# Recognizing Tryptophans and Arginines on a STAS/SEC14 Domain

A surface that mixes aromatic rings with charged and polar groups poses an awkward problem: a partner must cover the rings while compensating their neighbours for any water it displaces. The STAS/SEC14 domain-containing protein from Paraglaciecola presented such a site, with two tryptophans on a glutamine-rich helix and arginines nearby.

Target sequence: MSRFPTHGSVELDIEENILLVEGCGPWNLESVVEAELEVVPLLKQLSVGPWGALVALRGDPIYVPDAAVFMSKVIREQKMLGRVASALIIEHSATPEFSKRHLGQIYDDAGERYRFFPNKEQAKWWLIQQIIHASR

Starting minibinder, 93 residues: NLSSSSLMTLTLTNEKTKKIFIIKGNKKDLANPELEVKEGESEPTEDEIDAMADQIQLVFDGKLDEPGQEVVITDEKGKIITRVKFSSSDDDQ

This is the structural model for those sequences.
């Protein structure tokens, strides 16, 4: 009763130099703060060189305004630690064009290079090429 | 009908710079296509990687699937800026 409940879900994993993100929106600030705390130990492994995020999103993939601002800040900080690009998949959204514009604004505000894909296979290839480019 | 029909090659030519990118892979498993850059050529830019991703998507979608098929990309004035050629090969080759 004394705190706002979290809304939405985020699951994190690592595959070599890729942060794997699975999310089901919408998200409030509390859920984004919780996810940021969970990513901190993973950053030690990721930050040894250039890395990228492979982000698969379901539900209504929308951040409430304060969560969106926080996400842009987190991504800016992670770019200081070697984050170079995000590849995004929006799965089963009723409003995929609005979601892309919303997510795109967050990524633009963070200065992130990003691209939307219909599937993880194409997303991963592009992301790997971005990481290779950054390693040169 | 058998094992060789899944192999594919995309040859992308930037018509302004004449840079050539070759993407090889398996049509049934596009998770890891191989990018070849001709010796002595500059590495692809971020935007060139995006252009290659567009063409891989066409293969995945089945819109670029016949050997010898060519796609041209033009600017606003109709000038060709990129040529993409799809090919496939037998196991022997």
């Amino acid at each position: 009763m004394s705190r706002f409940p979290t809304h939405g879900s985020v699951e994190l994993d690592i595959e070599e130099n890729i942060l794997l993100v699975e999310g089901c929106g919408p998200w409030n600030l509390e859920s984004v703060v919780e996810a940021e705390l969970e990513v901190v130990p993973l950053l030690k492994q990721l930050s040894v060189g250039p890395w990228g995020a492979l982000v698969a999103l379901r539900g209504d993939p929308i951040y409430v305004p304060d969560a969106a601002v926080f996400m842009s800040k987190v991504i800016r900080e992670q770019k200081m630690l070697g984050r170079v690009a995000s590849a995004l998949i929006i799965e089963h959204s009723a409003t995929p064009e609005f979601s892309k514009r919303h997510l795109g604004q967050i990524y633009d505000d963070a200065g992130e290079r990003y691209r939307f894909f219909p599937n993880k296979e194409q997303a991963k290839w592009w992301l790997i090429q971005q990481i290779i480019h950054a390693s040169r | 009908n058998l094992s060789s029909s899944s192999l594919m090659t995309l040859t992308l030519t930037n018509e302004k710079t004449k840079k050539i990118f070759i993407i090889k892979g398996n049509k049934k498993d596009l998770a890891n296509p191989e990018l070849e850059v001709k010796e002595g050529e500059s590495e692809p830019t971020e935007d060139e990687i995006d252009a290659m991703a567009d063409q891989i998507q066409l293969v995945f979608d089945g819109k670029l699937d016949e050997p010898g098929q060519e796609v041209v990309i033009t600017d606003e004035k109709g000038k060709i800026i990129t040529r993409v050629k799809f090919s496939s090969s037998d196991d022997d080759q």

All structures and binding changes described here were computational predictions, and none was observed experimentally. Each mutant carried edits to the binder and was compared with the parent, meaning the best design up to that point. Residues numbered above 100 always belong to the target.

## 1. E43M

With E43M, in a binder loop, the mutant ranked worse than the parent. Glu43 had rested against the target's Arg136 and formed a salt bridge, which neutral methionine could not supply. Losing the charge may have mattered, but the mutant yielded no reliable bound structure to confirm this.

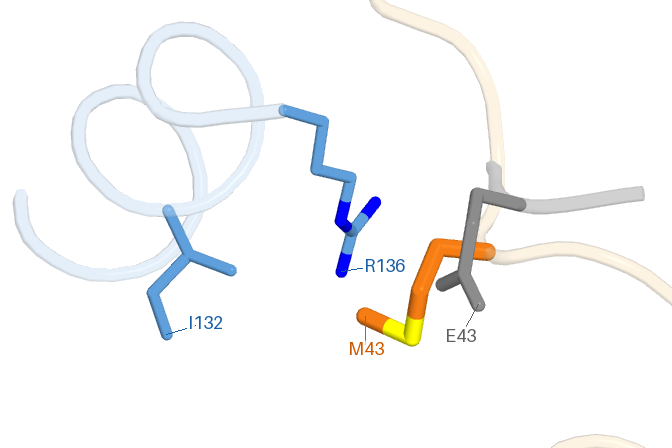
E43M overlaid on the parent's pose, with the old side chain gray, the new one orange and target residues Ile132 and Arg136 blue. These views use one predicted model apiece and draw its polar contacts as dashes; the text counts only contacts that most of the models share.

## 2. I56H

The I56H edit, in the binder's second helix, underperformed in silico. Ile56 had lain against the target's Trp125. The mutant's placement was uncertain, but a polar imidazole was plausibly a poorer cover for the indole ring than a branched hydrocarbon.

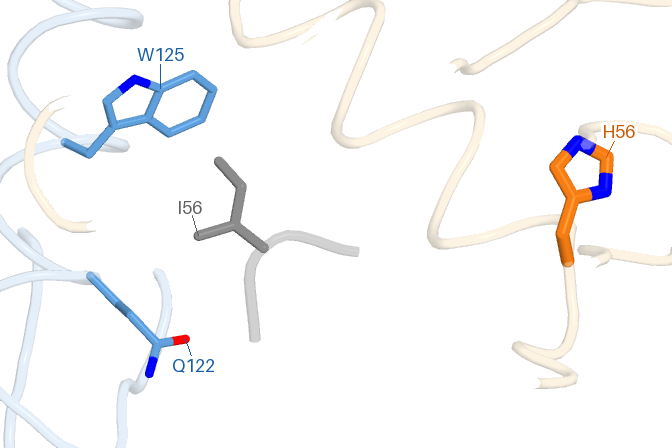
I56H overlaid on the parent's pose beside target residues Gln122 and Trp125.

## 3. A53Y

One turn earlier in that helix, A53Y ranked worse. Ala53 had just grazed the target's Arg115, Phe117, Gln122, Trp125 and Trp126. Such close surroundings suggested too little room for a phenol ring, although no dependable model of the mutant complex emerged.

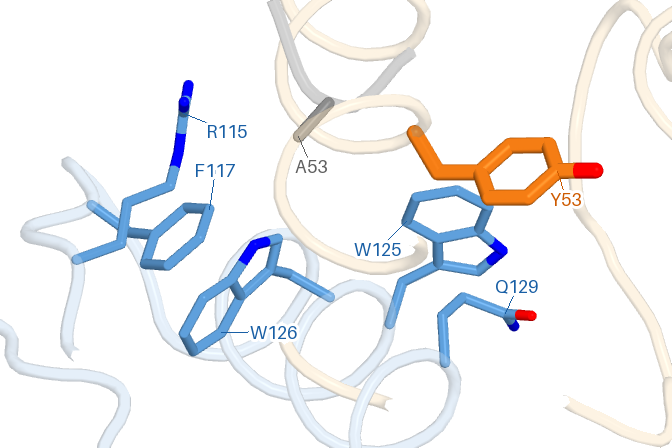
A53Y overlaid on the parent's pose among target residues Arg115, Phe117, Trp125, Trp126 and Gln129.

## 4. E46Y

Near the start of the second helix, E46Y outperformed the parent in silico and was carried forward. Glu46 had contacted the target's Arg113 and His133, forming a salt bridge with the arginine. Tyrosine kept both neighbours, reached Gln130 and hydrogen-bonded to His133.

Elsewhere in the binder, Ile49 gained contact with His133, Pro44 lost its backbone hydrogen bond to that residue, and Asp50 lost its salt bridge to Arg113. Covering this patch appeared to count for more than pairing its charge.

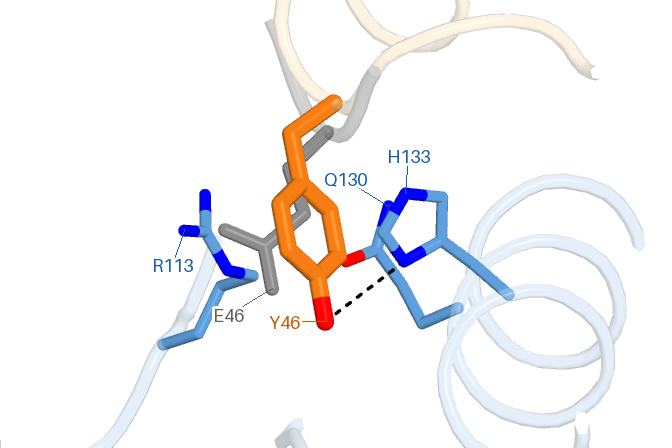
E46Y with target residues Arg113, Gln130 and His133.

## 5. Y46L

At the same position, Y46L ranked better and became the parent. Leucine gave up the Gln130 contact and the hydrogen bond to His133, yet still nestled against Arg113 and His133. The binder's Asp50 also recovered its salt bridge to Arg113. A compact nonpolar group may have covered the patch while leaving the arginine's charged tip accessible.

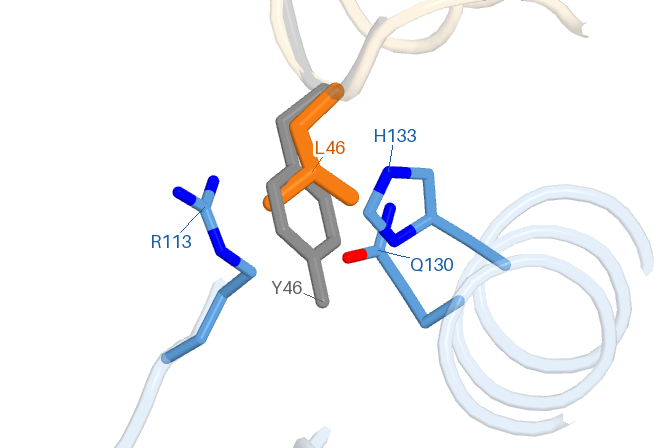
Y46L with target residues Arg113, Gln130 and His133.

## 6. A53G

The A53G mutant ranked far worse. Alanine had made only glancing contact with the target's Arg115, Phe117, Trp125 and Trp126, and the glycine version could not be placed with confidence. Removing the methyl group may have loosened the helix or left a gap. Together with the tyrosine result, this suggested a narrow tolerance for size.

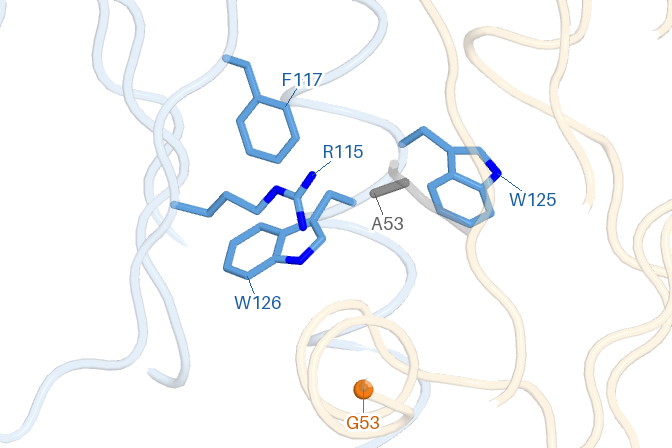
A53G overlaid on the parent's pose among target residues Arg115, Phe117, Trp125 and Trp126.

## 7. I49V

Shortening a side chain of the second helix with I49V gave a mutant that underperformed in silico. Ile49 had met the target's Gln129 and His133, whereas valine met Trp125 and Gln129. The binder gained contacts from Ala31 to Glu121 and from Leu46 to Gln130, but lost a backbone hydrogen bond between Asp50 and Arg115. Isoleucine's longer reach probably seated the helix better.

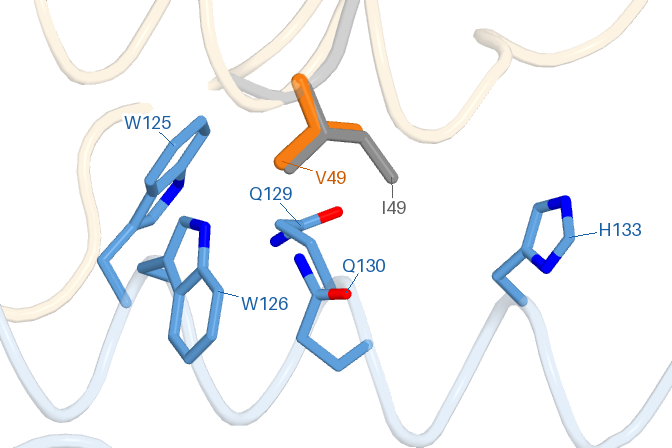
I49V with target residues Trp125, Trp126, Gln129, Gln130 and His133.

## 8. I49D

An acid at that position, I49D, ranked far worse. No trustworthy complex was obtained, but a short carboxylate would be a poor substitute for hydrocarbon against the target's Gln129 and His133, and costly to remove from water. Ile49 stayed.

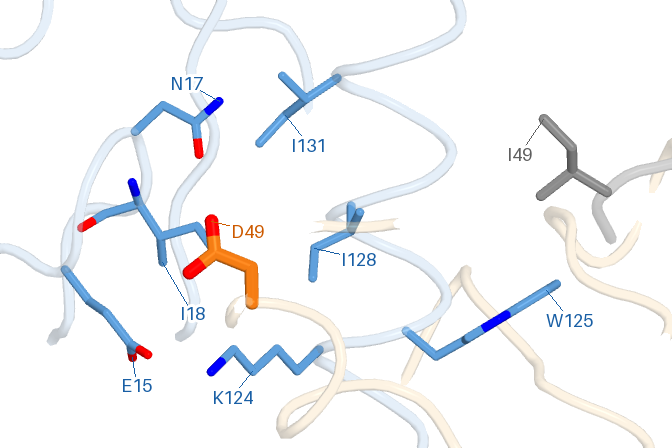
I49D overlaid on the parent's pose, with target residues including Lys124, Trp125, Ile128 and Ile131.

## 9. E41Q

The loop edit E41Q ranked better and was kept. Neither glutamate nor glutamine made a lasting contact with the target, so the contacts did not explain why removing this charge helped.

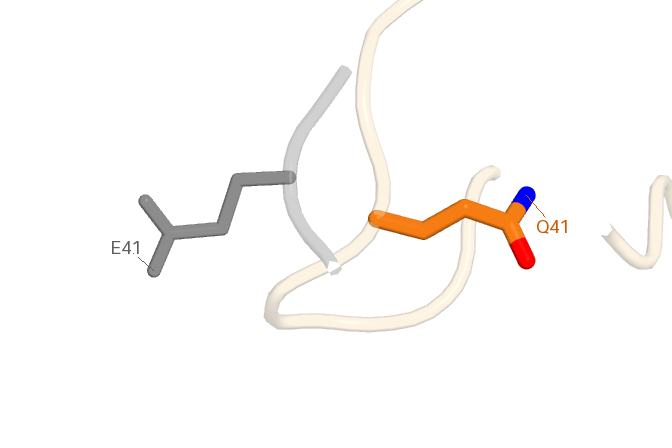
E41Q, with no target residue close enough to be drawn.

## 10. L46S

The L46S mutant underperformed the parent in silico. Serine still touched the target's Arg113, but exchanged leucine's packing against His133 for hydrogen bonds to Gln130 and His133. The binder's Pro44 regained its backbone bond to His133 and Ile49 reached Gln130, while Phe60 parted from Glu121. The added hydrogen bonds, which had to compete with water, apparently failed to repay the lost nonpolar cover.

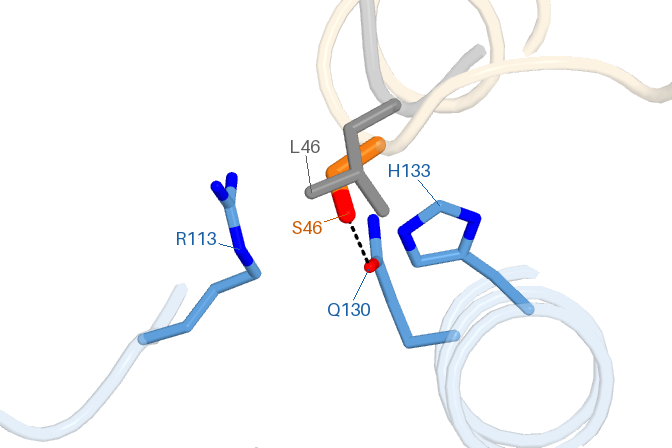
L46S with target residues Arg113, Gln130 and His133.

## 11. L46Q and I49H

Made together on adjacent helical turns, L46Q and I49H ranked far worse. In the parent, Leu46 had covered the target's Arg113 and His133, and Ile49 had leaned on Gln129. The mutant's binding geometry remained unresolved. Both edits replaced hydrocarbon with polar groups, but their shares of the loss could not be separated.

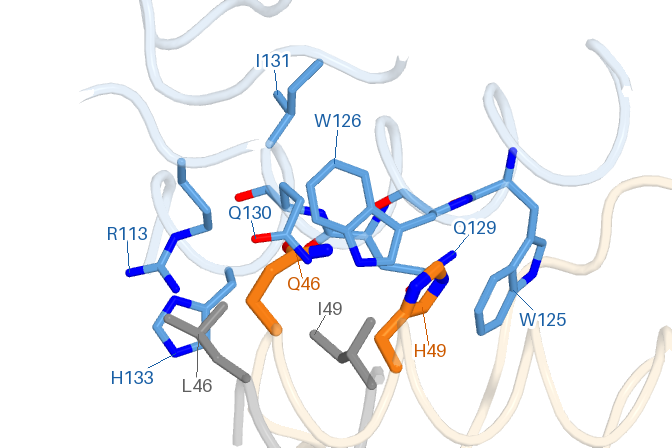
L46Q and I49H overlaid on the parent's pose, with target residues including Arg113, Trp125, Gln129 and His133.

## 12. P33L

In a binder loop, P33L outperformed the parent in silico and replaced it. Leucine preserved the backbone hydrogen bond to the target's Trp125 but lost proline's packing against that residue. Elsewhere, the binder's Ala31 met Lys124, Ala53 closed onto Trp125 and Gln57 hydrogen-bonded to Gln122, while Phe60 left Glu121. The benefit may have been indirect, with release of proline's backbone constraint letting the interface resettle.

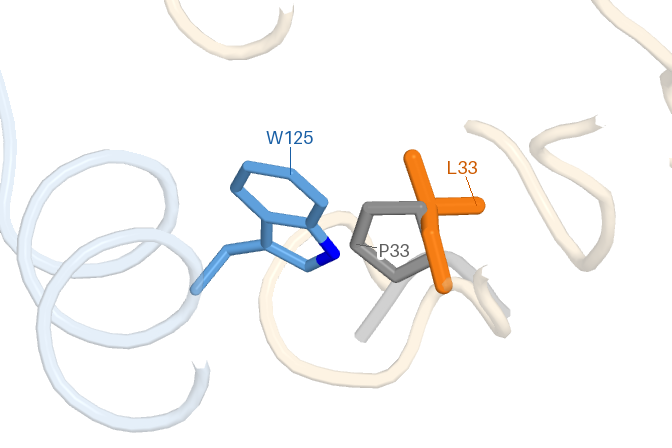
P33L beside target residue Trp125.

## 13. F60A

Toward the far end of the second helix, F60A ranked better and was adopted. Phe60 had rested on the target's Asn119, while alanine merely brushed Gln122. The recently gained Ala53 contact and Gln57 hydrogen bond disappeared, so the contacts offered no clear reason for the gain. Possibly a large aromatic ring was ill suited to this polar edge.

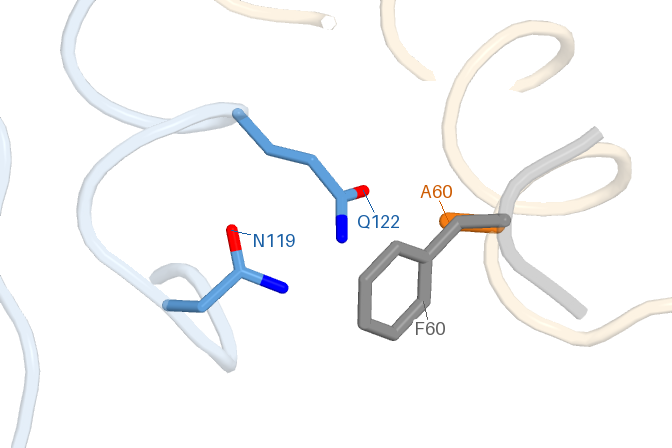
F60A with target residues Asn119 and Gln122.

## 14. K28R

The loop edit K28R ranked about level with the parent, and lysine was retained. Both side chains only skimmed the target's Glu121, consistent with a peripheral position where one cation served as well as the other.

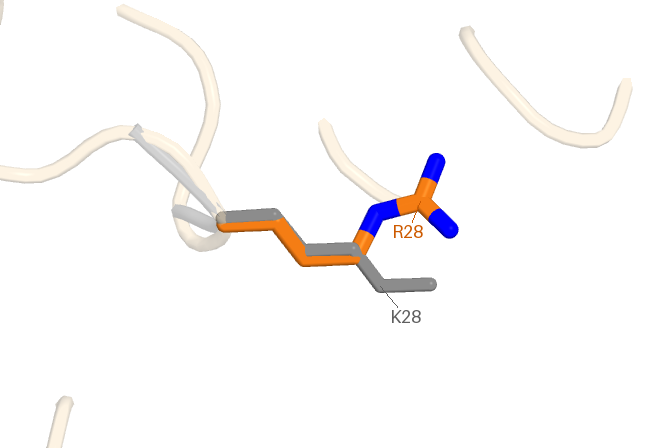
K28R, with no target residue near enough to be drawn.

## 15. Q57G

In the second helix, Q57G left the ranking essentially unchanged and was not kept. Gln57 had pressed against the target's Gln122, which glycine scarcely reached, and the binder's Leu30 also lost contact with it. Packing around Gln122 seemed to contribute little in this parent.

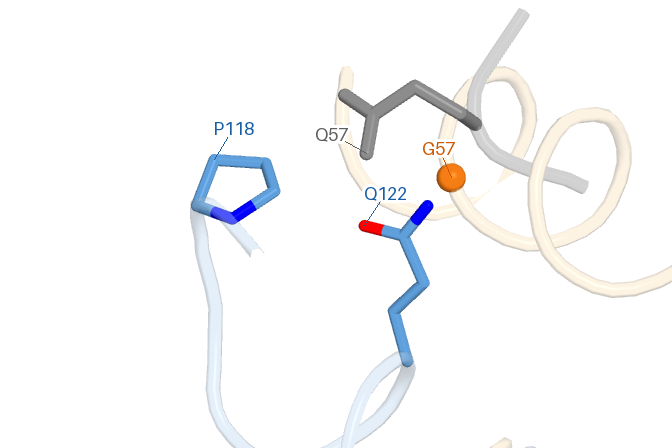
Q57G with target residues Pro118 and Gln122.

## 16. L46E

Restoring the starting residue with L46E underperformed by a wide margin in silico. Glutamate touched the target's Arg113 and His133, as leucine had, and added a salt bridge and a backbone hydrogen bond to Arg113. The binder's Leu30 lost contact with Gln122. Partly dehydrating the carboxylate probably cost more than the ion pair returned.

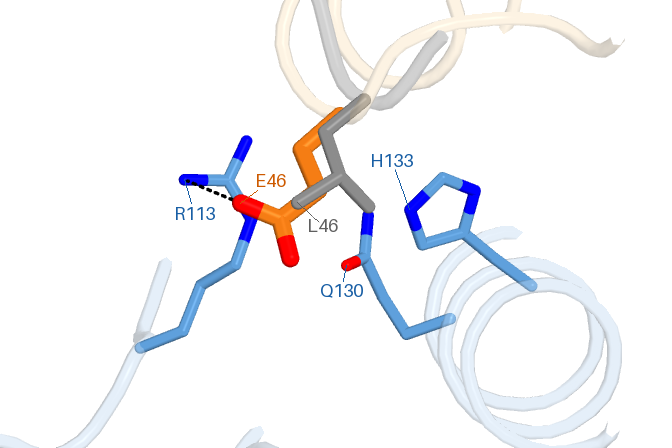
L46E with target residues Arg113, Gln130 and His133.

## 17. L46T

With L46T, the mutant ranked far worse. Threonine retained both of leucine's target neighbours and hydrogen-bonded to Arg113. The binder gained packing from Asp50 to Arg115 and from Ala53 to Trp125, but lost it from Leu30 to Gln122 and from Ile49 to His133. A hydroxyl again seemed unwelcome, though the contacts did not explain why the penalty was larger than for serine.

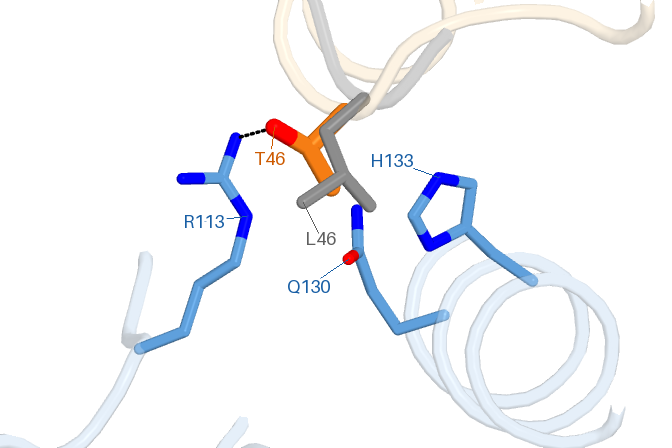
L46T with target residues Arg113, Gln130 and His133.

## 18. L46V

The L46V mutant roughly tied with the parent, so leucine stayed. Valine maintained the packing against the target's Arg113 and His133. The binder's Leu30 again lost Gln122, making that loss an unlikely cause of the previous two results. Valine resembles threonine in shape, with a methyl in place of the hydroxyl, so the comparison pointed to polarity as threonine's liability.

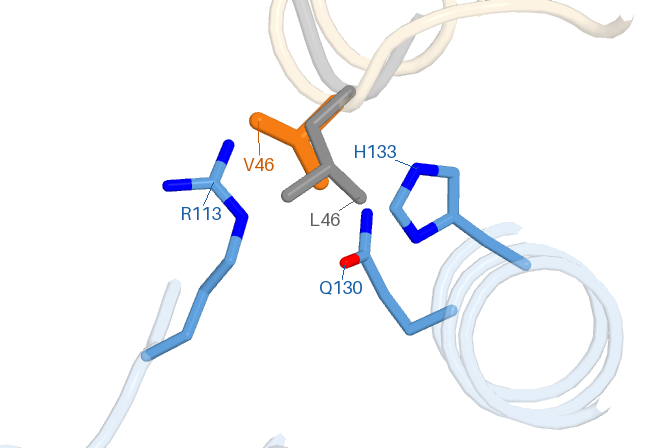
L46V with target residues Arg113, Gln130 and His133.

## 19. E43D and Q55A

Combining E43D in the loop with Q55A in the second helix gave a mutant that ranked better, and both edits were kept. Asp43 retained the negative charge but hardly reached the target's Arg136, losing glutamate's packing and salt bridge. Position 55 had no persistent target contact before or after. Alanine may have steadied the helix, but the contacts did not explain the gain, and neither edit could be credited alone.

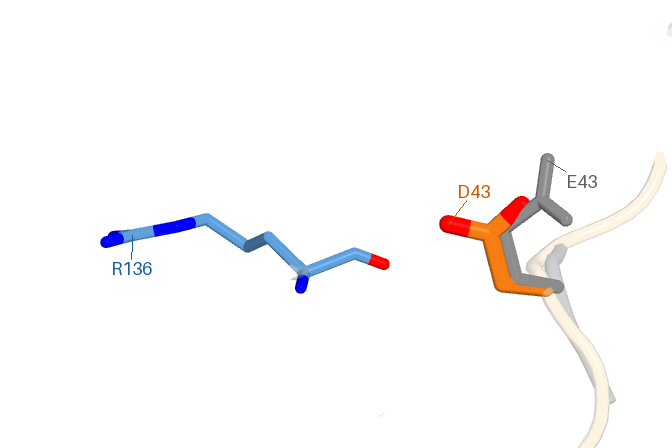
E43D beside target residue Arg136.

## What the target favored

This last mutant was the best overall. It differed from the start by P33L, E41Q, E43D, E46L, Q55A and F60A, ranked far better, and had a confidently predicted interface.

Final sequence: NLSSSSLMTLTLTNEKTKKIFIIKGNKKDLANLELEVKEGQSDPTLDEIDAMADAIQLVADGKLDEPGQEVVITDEKGKIITRVKFSSSDDDQ

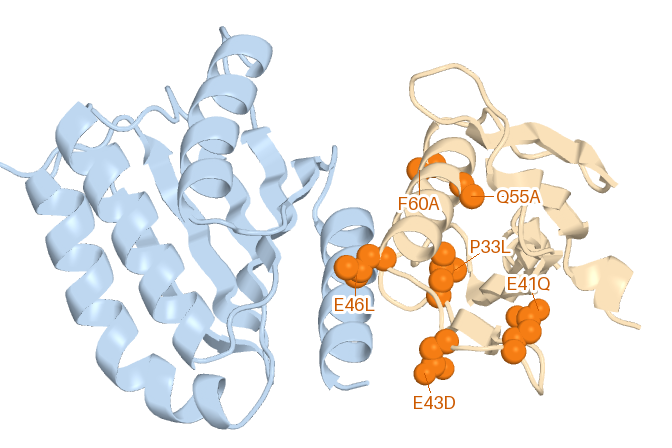
The final complex, with the target pale blue, the binder pale orange and side chains that differ from the start as orange spheres.

The predictions favored a binder helix that offered nonpolar side chains next to acidic ones. Met52 and Ile56, joined by Ile23 from a strand, covered the target's Trp125. Ile49 lay against Gln129 and His133, and Leu46 against Arg113 and His133. Asp50 paired with Arg113 and Arg115 and hydrogen-bonded to Trp126, while Asp54 paired with Arg115, although neither acid was tested by an edit. The binder's loop residues Leu30 and Leu33 added backbone hydrogen bonds to Glu121 and Trp125, respectively.

Among the residues tried, predicted binding was best with leucine or valine at binder position 46, isoleucine at 49 and 56, and alanine at 53. Leucine was preferred to proline at 33, and alanine to phenylalanine at 60. The predictions disfavored polar or charged groups at 46, 49 and 56, a shorter side chain at 49, glycine or a bulky ring at 53, and methionine in place of the acid at 43. At position 46 especially, they favored simple hydrocarbon cover over an extra hydrogen bond or salt bridge.